The target is an ArsR-family regulatory protein from a Rhizobium species: MTEDEAKRSADALSLIANPIRLLMIKALAGEELSVGKLADMLGLSPSAASQYLKRLRTSGLLVERRDAQFRYYAVKPAVAEVVLRLVSLAEEHEFHPQGQQWRSNRRPIKRRPKR

The starting design is an 81-residue helical minibinder: MSEKEKKFLELLEEYTLAAELIVASAIVFGDEKLKKMLKSLAEELKKEVEEVKKELEGIKDSEIKKALKEFEKAYEEVKSQ

A model of the two together, with the target as the first chain:
């Protein structure tokens, strides 16, 4: 592995190496949500939720849909699948296997067209 | 750019990011079961890219050509893990 490859890998993982960003990705993998709803779900102020979300958005992980004054976000499906598999591995390695339930309830990998 | 071409560009951008995350995960975690699962996912992504590519006779748009090249590079990195 070259130093450049190591840097790119570290940068990619840093996008998800944050507990709040992981929880956001998990929530956004299941449905399309506004900043306000994400803030409520995670117990954050709207401004704090916006800051975490900005990191994910500028990195290309999200799709955004605007409806009048509201903005809704979702995670790109292929990205969500990778992240959720990583979370499942981390949970198994640390304590107990838990990933089987979410796999059986997953939506198809295809996403609705961008709006 | 056509509607089909726009959808292909979006697919390529999504799948490249997914492949880059797969490479990073394989390097950092080193778990063989995870690697096998993620490589299988990358093969599915590659297959879908090739199917859409066949539906588009000759890719002339420079942005799509660049995005395709980036995806192929990320996919080859997955294979080398």
């Amino acid at each position: 592995m070259t130093e450049d490859e190591a840097k790119r890998s570290a940068d990619a993982l840093s996008l998800i190496a944050n507990p709040i960003r992981l929880l956001m990705i998990k929530a956004l993998a299941g449905e399309e949500l506004s900043v306000g709803k994400l803030a409520d779900m995670l117990g954050l102020s709207p401004s704090a939720a916006s800051q975490y979300l900005k990191r994910l958005r500028t990195s290309g992980l999200l799709v955004e849909r605007r409806d009048a004054q509201f903005r809704y976000y979702a995670v790109k499906p292929a990205v969500a699948e990778v992240v959720l598999r990583l979370v499942s591995l981390a949970e198994e390695h640390e304590f107990h296997p838990q990933g089987q339930q979410w796999r059986s309830n997953r939506r198809p990998i295809k996403r609705r067209p961008k709006r | 750019m056509s509607e089909k071409e726009k959808k292909f560009l979006e697919l390529l951008e999504e799948y490249t990011l997914a492949a880059e995350l797969i490479v990073a995960s394989a390097i950092v975690f080193g778990d063989e079961k995870l690697k096998k699962m993620l490589k299988s996912l990358a093969e599915e992504l590659k297959k879908e890219v090739e199917e859409v590519k066949k539906e588009l006779e000759g890719i002339k748009d420079s942005e799509i050509k660049k995005a395709l090249k980036e995806f192929e590079k990320a996919y080859e990195e997955v294979k080398s893990q």

The site is mostly helical. Target residues Ala12, Leu13, Leu61, Ala78, Val79, Val82, Leu86 and Leu89 form a hydrophobic surface, bordered by charged side chains such as Glu5, Arg8, Lys76, Glu81 and Arg85. The binder lays helix 1 across this surface, with helix 2 alongside the target's Glu81 to Leu89 stretch and helix 3 near its N-terminus.

Nothing here is measured in the lab: both the structures and the effects of mutations are computed. Each mutant is built on and compared with the reference, the best design so far, which is initially the starting design.

## Mutant 1: E10Y and I22M

With E10Y and I22M, predicted binding is reduced. Both sit in helix 1, where Glu10 has no steady target contact and Ile22 packs against the target's Val82. Methionine is more flexible and may fill that space less well, but the mutant has no reliable pose to check this against.

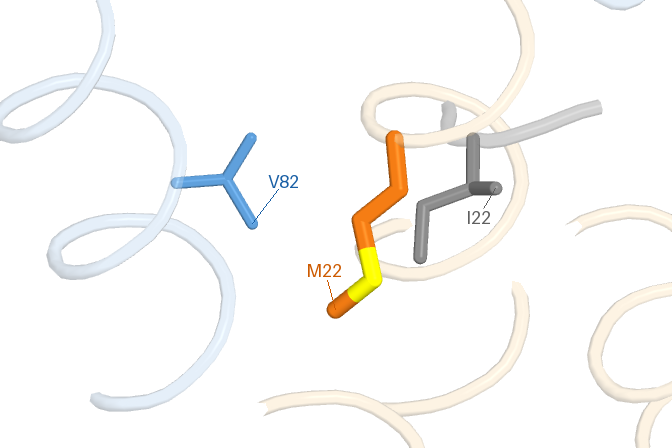
I22M beside target Val82, with the old side chain gray, the new one orange and the target blue. Here and below, any dashes link polar atoms that lie close in one sampled model; the text counts only contacts that most of the models share.

## Mutant 2: E14W and S25L

E14W with S25L reduces predicted binding. Binder Glu14 rests against the target's Lys76 and Ala78 and hydrogen bonds to the Ala78 backbone, while Ser25 touches target Leu86. Tryptophan lacks the carboxylate and leucine needs more room than serine, so either could explain why the docking becomes uncertain.

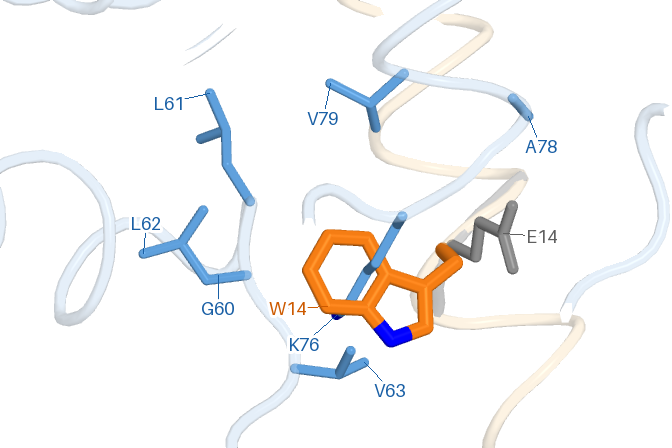
E14W laid onto the reference pose, near target Leu61, Lys76, Ala78 and Val79.

## Mutant 3: A18L and M37S

Predicted binding is reduced by A18L and M37S. Binder Ala18 sits against target Ala78, where leucine may be too bulky. Met37, in helix 2, packs on target Arg85 and shares a backbone hydrogen bond with it; serine would give up much of that packing. No convincing complex forms.

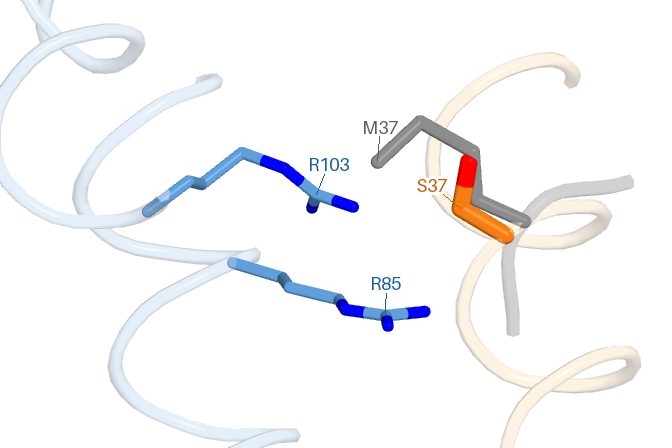
M37S laid onto the reference pose, with target Arg85 and Arg103.

## Mutant 4: V23A and S25V

The pair V23A and S25V lowers predicted binding. Binder Val23 only grazes target Ser9, so alanine gives up little direct contact. Valine at 25 puts a branched side chain where serine meets target Leu86, and may crowd it, though the pose is too uncertain to tell.

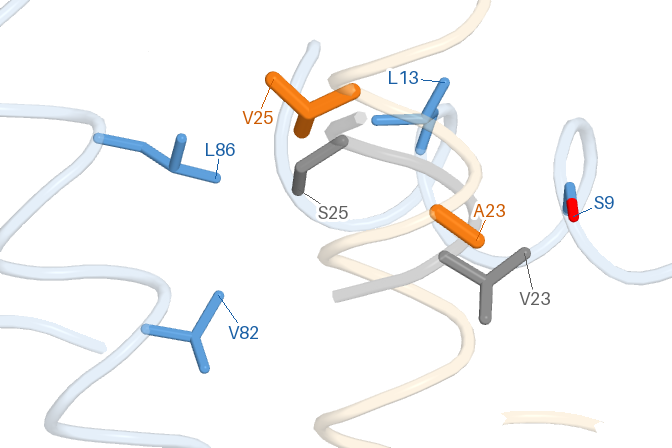
S25V and V23A with target Ser9, Leu13, Val82 and Leu86.

## Mutant 5: E14I and D31N

Combining E14I and D31N leaves predicted binding reduced. Isoleucine cannot make Glu14's side-chain hydrogen bond to the target backbone. Asparagine is a milder change, removing the charge from a binder loop residue that lies against target Leu89. I suspect position 14, but there is no dependable pose to confirm it.

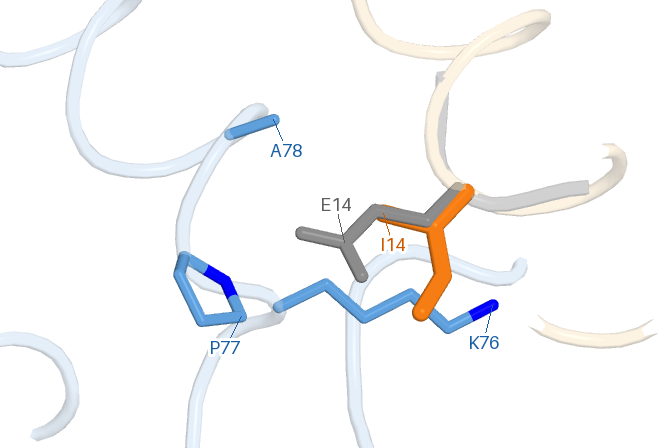
E14I laid onto the reference pose, beside target Lys76, Pro77 and Ala78.

## Mutant 6: A18S and F29V

For A18S with F29V, predicted binding is reduced. Serine brings a hydroxyl to the nonpolar contact with target Ala78, and valine falls well short of Phe29's reach toward target Leu86 and Leu89. Both could weaken hydrophobic packing, and the binder finds no clear placement.

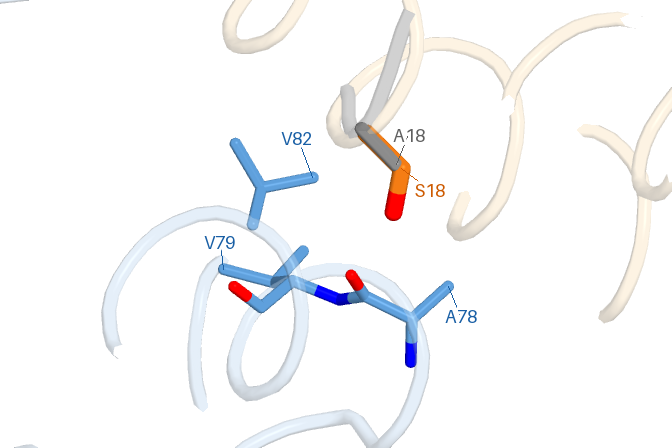
A18S laid onto the reference pose, near target Ala78, Val79 and Val82.

## Mutant 7: S25D and E77G

S25D and E77G together reduce predicted binding. Glycine removes the binder's Glu77 from near the like-charged target Glu5, but may loosen helix 3. Aspartate at 25 would press a charge against target Leu86, which is usually costly. With the docking unresolved, both explanations stay open.

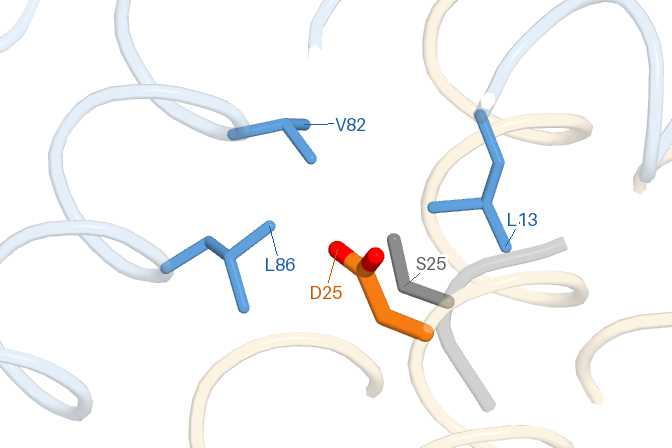
S25D among target Leu13, Val82 and Leu86.

## Mutant 8: L34I and L45V

Predicted binding falls with L34I and L45V, both in helix 2. Leu34 packs against target Leu86 and Leu89, while Leu45 only brushes Ala78. The replacements stay hydrophobic, so contacts alone hardly explain the loss of a reliable pose; their beta branching may suit the helix less well.

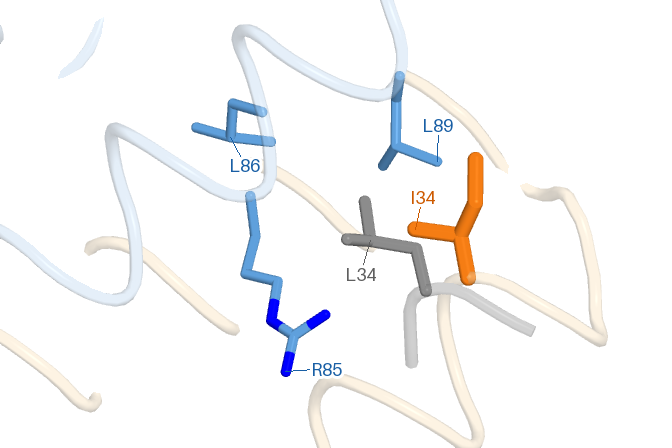
L34I with target Arg85, Leu86 and Leu89.

## Mutant 9: E14N and A24S

With E14N and A24S, predicted binding is reduced. Asparagine can hydrogen bond, but it is neutral and may be too short to reach the target's Ala78 backbone as Glu14 does. Serine adds polarity where binder Ala24 meets target Ser9 and Leu13. The mutant does not dock convincingly.

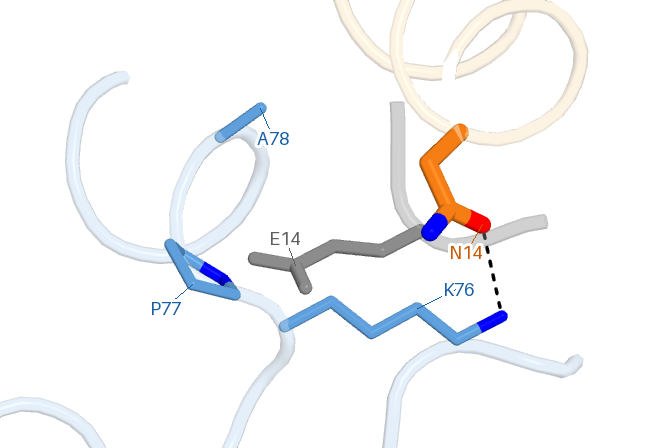
E14N beside target Lys76, Pro77 and Ala78.

## Mutant 10: E14K and L21K

Introducing E14K and L21K reduces predicted binding. The first reverses a charge beside target Lys76, and the second puts a charge where binder Leu21 packs on target Ala12. No trustworthy pose remains. Every replacement of Glu14 has coincided with a loss, though always alongside another mutation.

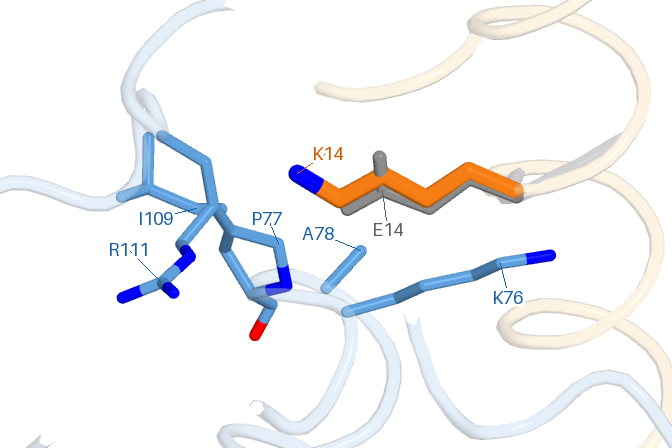
E14K laid onto the reference pose, with target Lys76, Pro77 and Ala78 among the residues shown.

## Mutant 11: E10Q and E77D

E10Q and E77D leave predicted binding essentially unchanged. Binder Gln10, like the glutamate before it, has no steady target partner, and Asp77 keeps a negative charge near target Glu5. The interface sees much the same chemistry, and the starting design remains the reference.

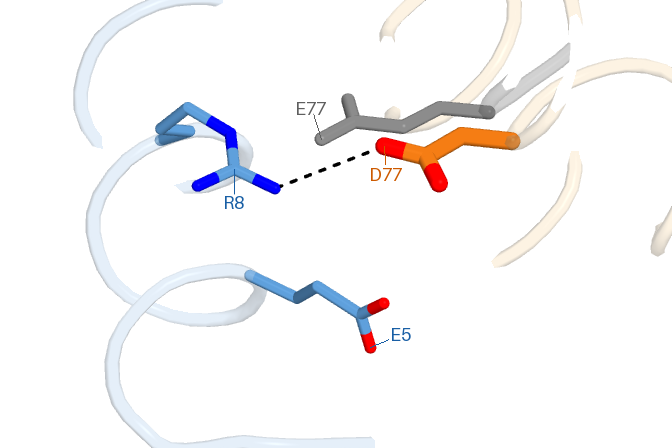
E77D near target Glu5 and Arg8.

## Mutant 12: A18S and L21Q

Predicted binding is reduced when A18S is paired with L21Q. These binder positions lie a turn apart, facing target Ala78 and Ala12 respectively. Making both polar probably asks the interface to bury groups with no hydrogen-bond partners, and the placement becomes unreliable.

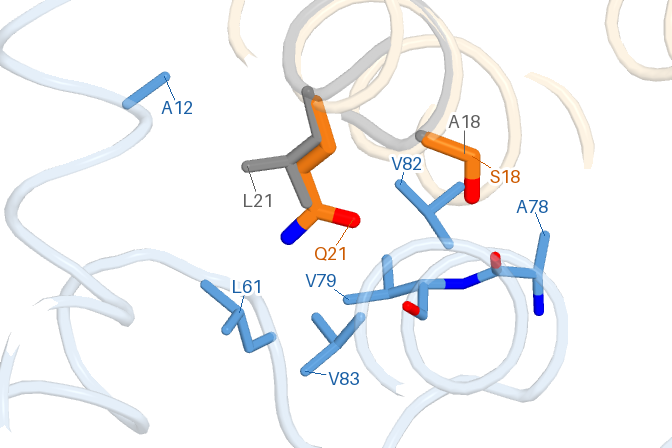
L21Q and A18S laid onto the reference pose, near target Ala12, Leu61, Ala78, Val79 and Val82.

## Mutant 13: L21A and L34F

The combination of L21A and L34F lowers predicted binding. Alanine would leave a gap where Leu21 meets target Ala12, while phenylalanine might overfill Leu34's place against target Leu86 and Leu89. There is no clear pose, which suggests that shape matters here as well as hydrophobicity.

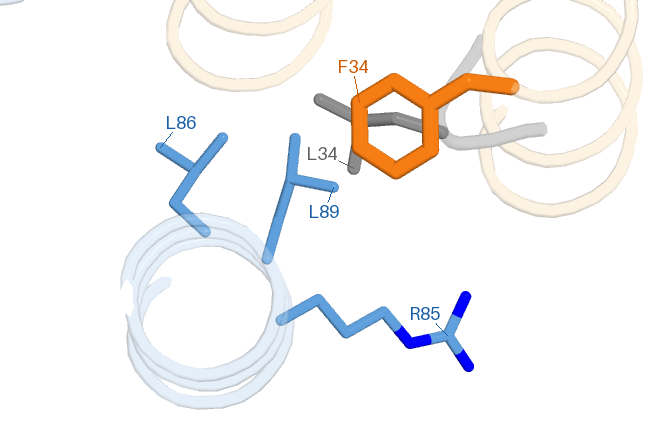
L34F laid onto the reference pose, with target Arg85, Leu86 and Leu89.

## Mutant 14: E20Y and M37E

With E20Y and M37E, predicted binding is improved. Binder Glu20 has no steady contact, whereas Tyr20 packs against target Glu5, Arg8 and Ser9, its ring covering the polar rim of the site. Glu37 replaces methionine's packing and backbone hydrogen bond with a salt bridge to target Arg85.

Elsewhere, binder Leu21 gains contact with target Leu13 and Val82, and Leu45 with Ala78, suggesting closer seating. Either mutation could be responsible, and both pass into the new reference.

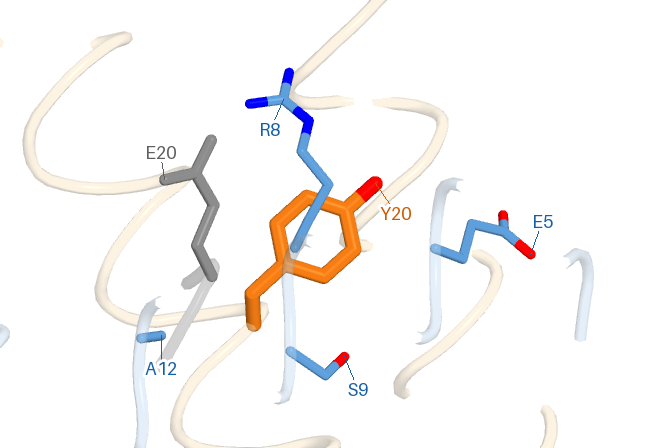
E20Y with target Glu5, Arg8, Ser9 and Ala12.

## Mutant 15: I22M and E77K

I22M with E77K reduces predicted binding. Binder Met22 still packs on target Val82, and Lys77 turns the repulsion with target Glu5 into a salt bridge, though Glu77's contact with Met1 goes. Binder Leu21, Leu34 and Leu38 also lose their respective contacts with target Leu13, Arg85 and Val82. The lost packing apparently outweighs an attractive charge pair, and the reference stands.

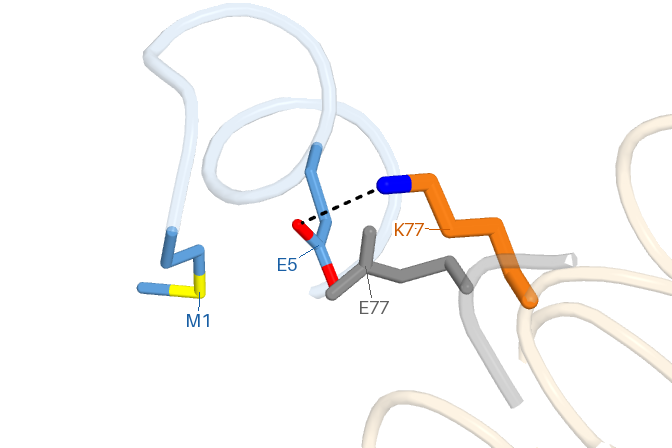
E77K with target Met1 and Glu5.

## Mutant 16: A24G and D31N

Predicted binding is improved by A24G and D31N. Binder Gly24 only skims target Ser9 and Leu13, which alanine packs against, and Asn31 keeps aspartate's contact with target Leu89. Binder Leu34 loses touch with Arg85.

These contacts don't explain the gain. Removing a methyl may ease a tight fit, or a neutral amide may sit more comfortably beside a leucine. This mutant becomes the reference.

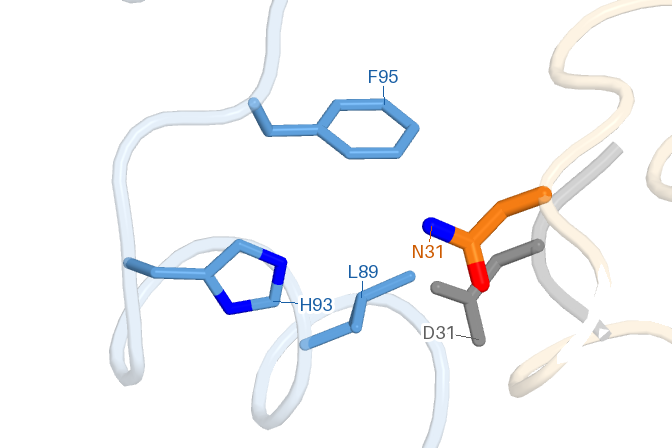
D31N near target Leu89, His93 and Phe95.

## Mutant 17: T16N and L21E

T16N and L21E sharply reduce predicted binding. Binder Thr16 is peripheral, just grazing target Arg8, but Leu21 now sits against target Ala12, Leu13 and Val82. Glutamate would bury a charge in that hydrophobic patch, the likelier reason no credible pose survives. It fits the losses with lysine, glutamine and alanine at 21.

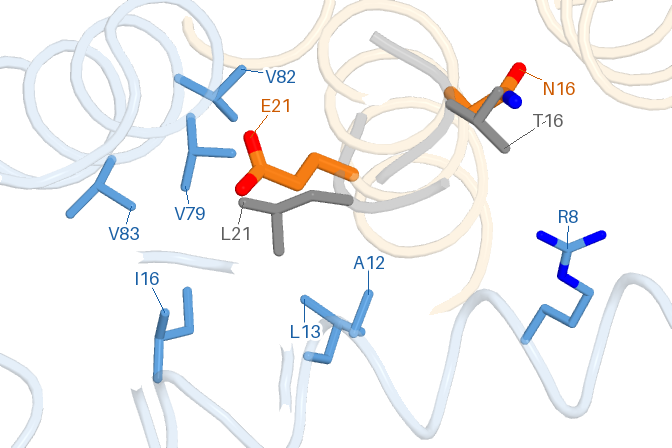
L21E and T16N laid onto the reference pose, near target Arg8, Ala12, Leu13, Ile16 and Val82.

## Mutant 18: E37V and L45F

With E37V and L45F, predicted binding is about unchanged. In the current reference, binder Glu37 meets target Arg85 through a backbone hydrogen bond; valine packs against it instead. Phe45 rests on target Ala78, which leucine only brushes.

Binder Leu17 gains target Ala12 and Lys33 forms a salt bridge with target Glu94, while Val28 loses Leu13. The changes seem to balance, so a salt bridge from position 37 looks dispensable. Neither mutation is kept.

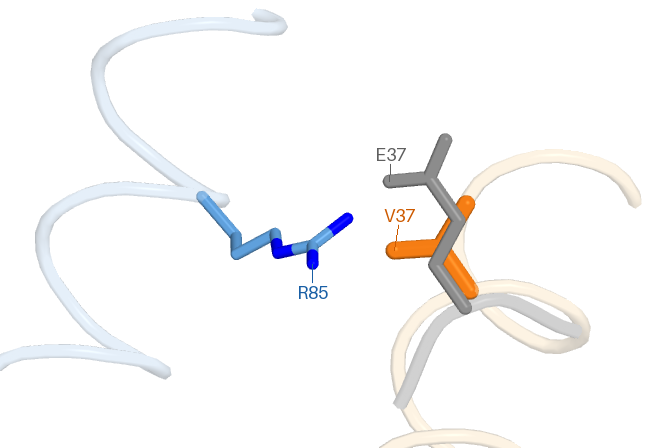
E37V beside target Arg85.

## Mutant 19: F29L and L38F

The pair F29L and L38F improves predicted binding. Binder Phe29 packs on target Leu86, whereas Leu29 only lightly touches Leu86 and Leu89. Phe38 keeps leucine's contacts with target Val82 and Arg85 and extends to Leu86, so the aromatic cover of that residue moves from helix 1 to helix 2.

Binder Leu17 gains target Ala12 and Leu15, and Ala18 gains Val79, while Val28 loses Leu13 and Leu34 loses Leu86 and Leu89. The two mutations may work as an exchange of bulk that reseats the binder. Both are kept.

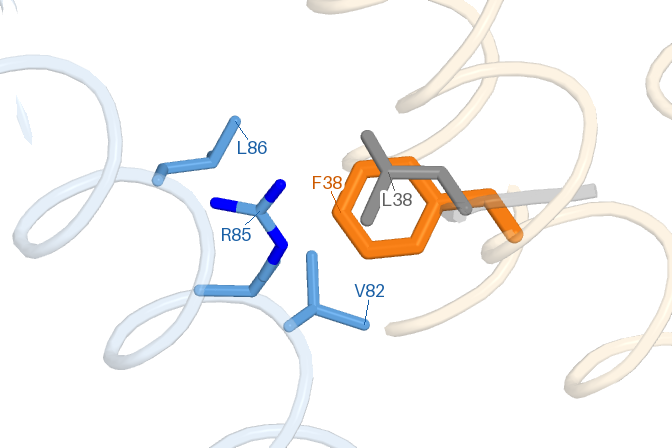
L38F with target Val82, Arg85 and Leu86.

## The final design

Mutant 19 is the best overall, carrying E20Y, A24G, F29L, D31N, M37E and L38F. Its interface is confidently modelled, and its predicted binding is greatly improved over the start.

Its sequence is: MSEKEKKFLELLEEYTLAAYLIVGSAIVLGNEKLKKEFKSLAEELKKEVEEVKKELEGIKDSEIKKALKEFEKAYEEVKSQ

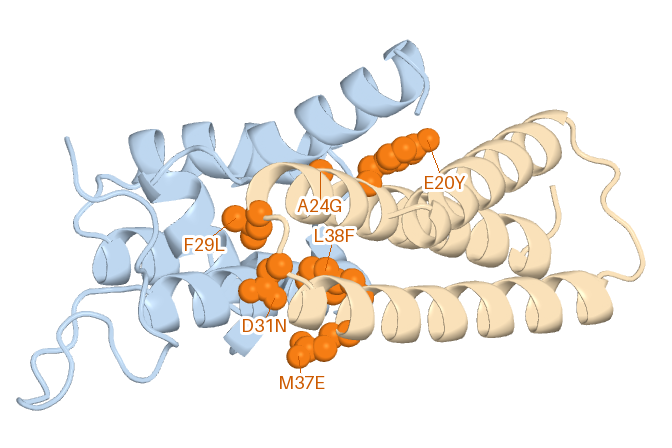
The final complex, with the target pale blue, the binder pale orange and the side chains that differ from the start as orange spheres.

## What this target wants

Because mutations came in pairs, these preferences are inferences. The predictions favor a hydrophobic face on binder helix 1: Leu21 against target Ala12, Leu13 and Ile16, Leu17 against Ala12, Leu15, Leu61 and Val79, and Ile22 against Val82. Between and beyond them they favor small residues: alanine at 18, serine at 25 and, alongside Asn31, glycine at 24. An aromatic residue at 38, paired with leucine at 29, covers target Val82, Arg85 and Leu86.

At the rim, the predictions favor binder Glu14 hydrogen bonding to the target's Ala78 backbone, and Tyr20 lying over target Glu5, Arg8 and Ser9. Position 37 faces Arg85, where glutamate forms a salt bridge in the final model, though valine also appears tolerated. Binder Glu70 and Lys73 add salt bridges to target Arg8 and Asp4, but neither was varied.

The predictions argue against polar, charged or much smaller residues at 21, bulk or polarity at 18, larger or charged residues at 25, and replacing Glu14 or Leu34. They also caution against gaining a peripheral salt bridge at the expense of hydrophobic packing.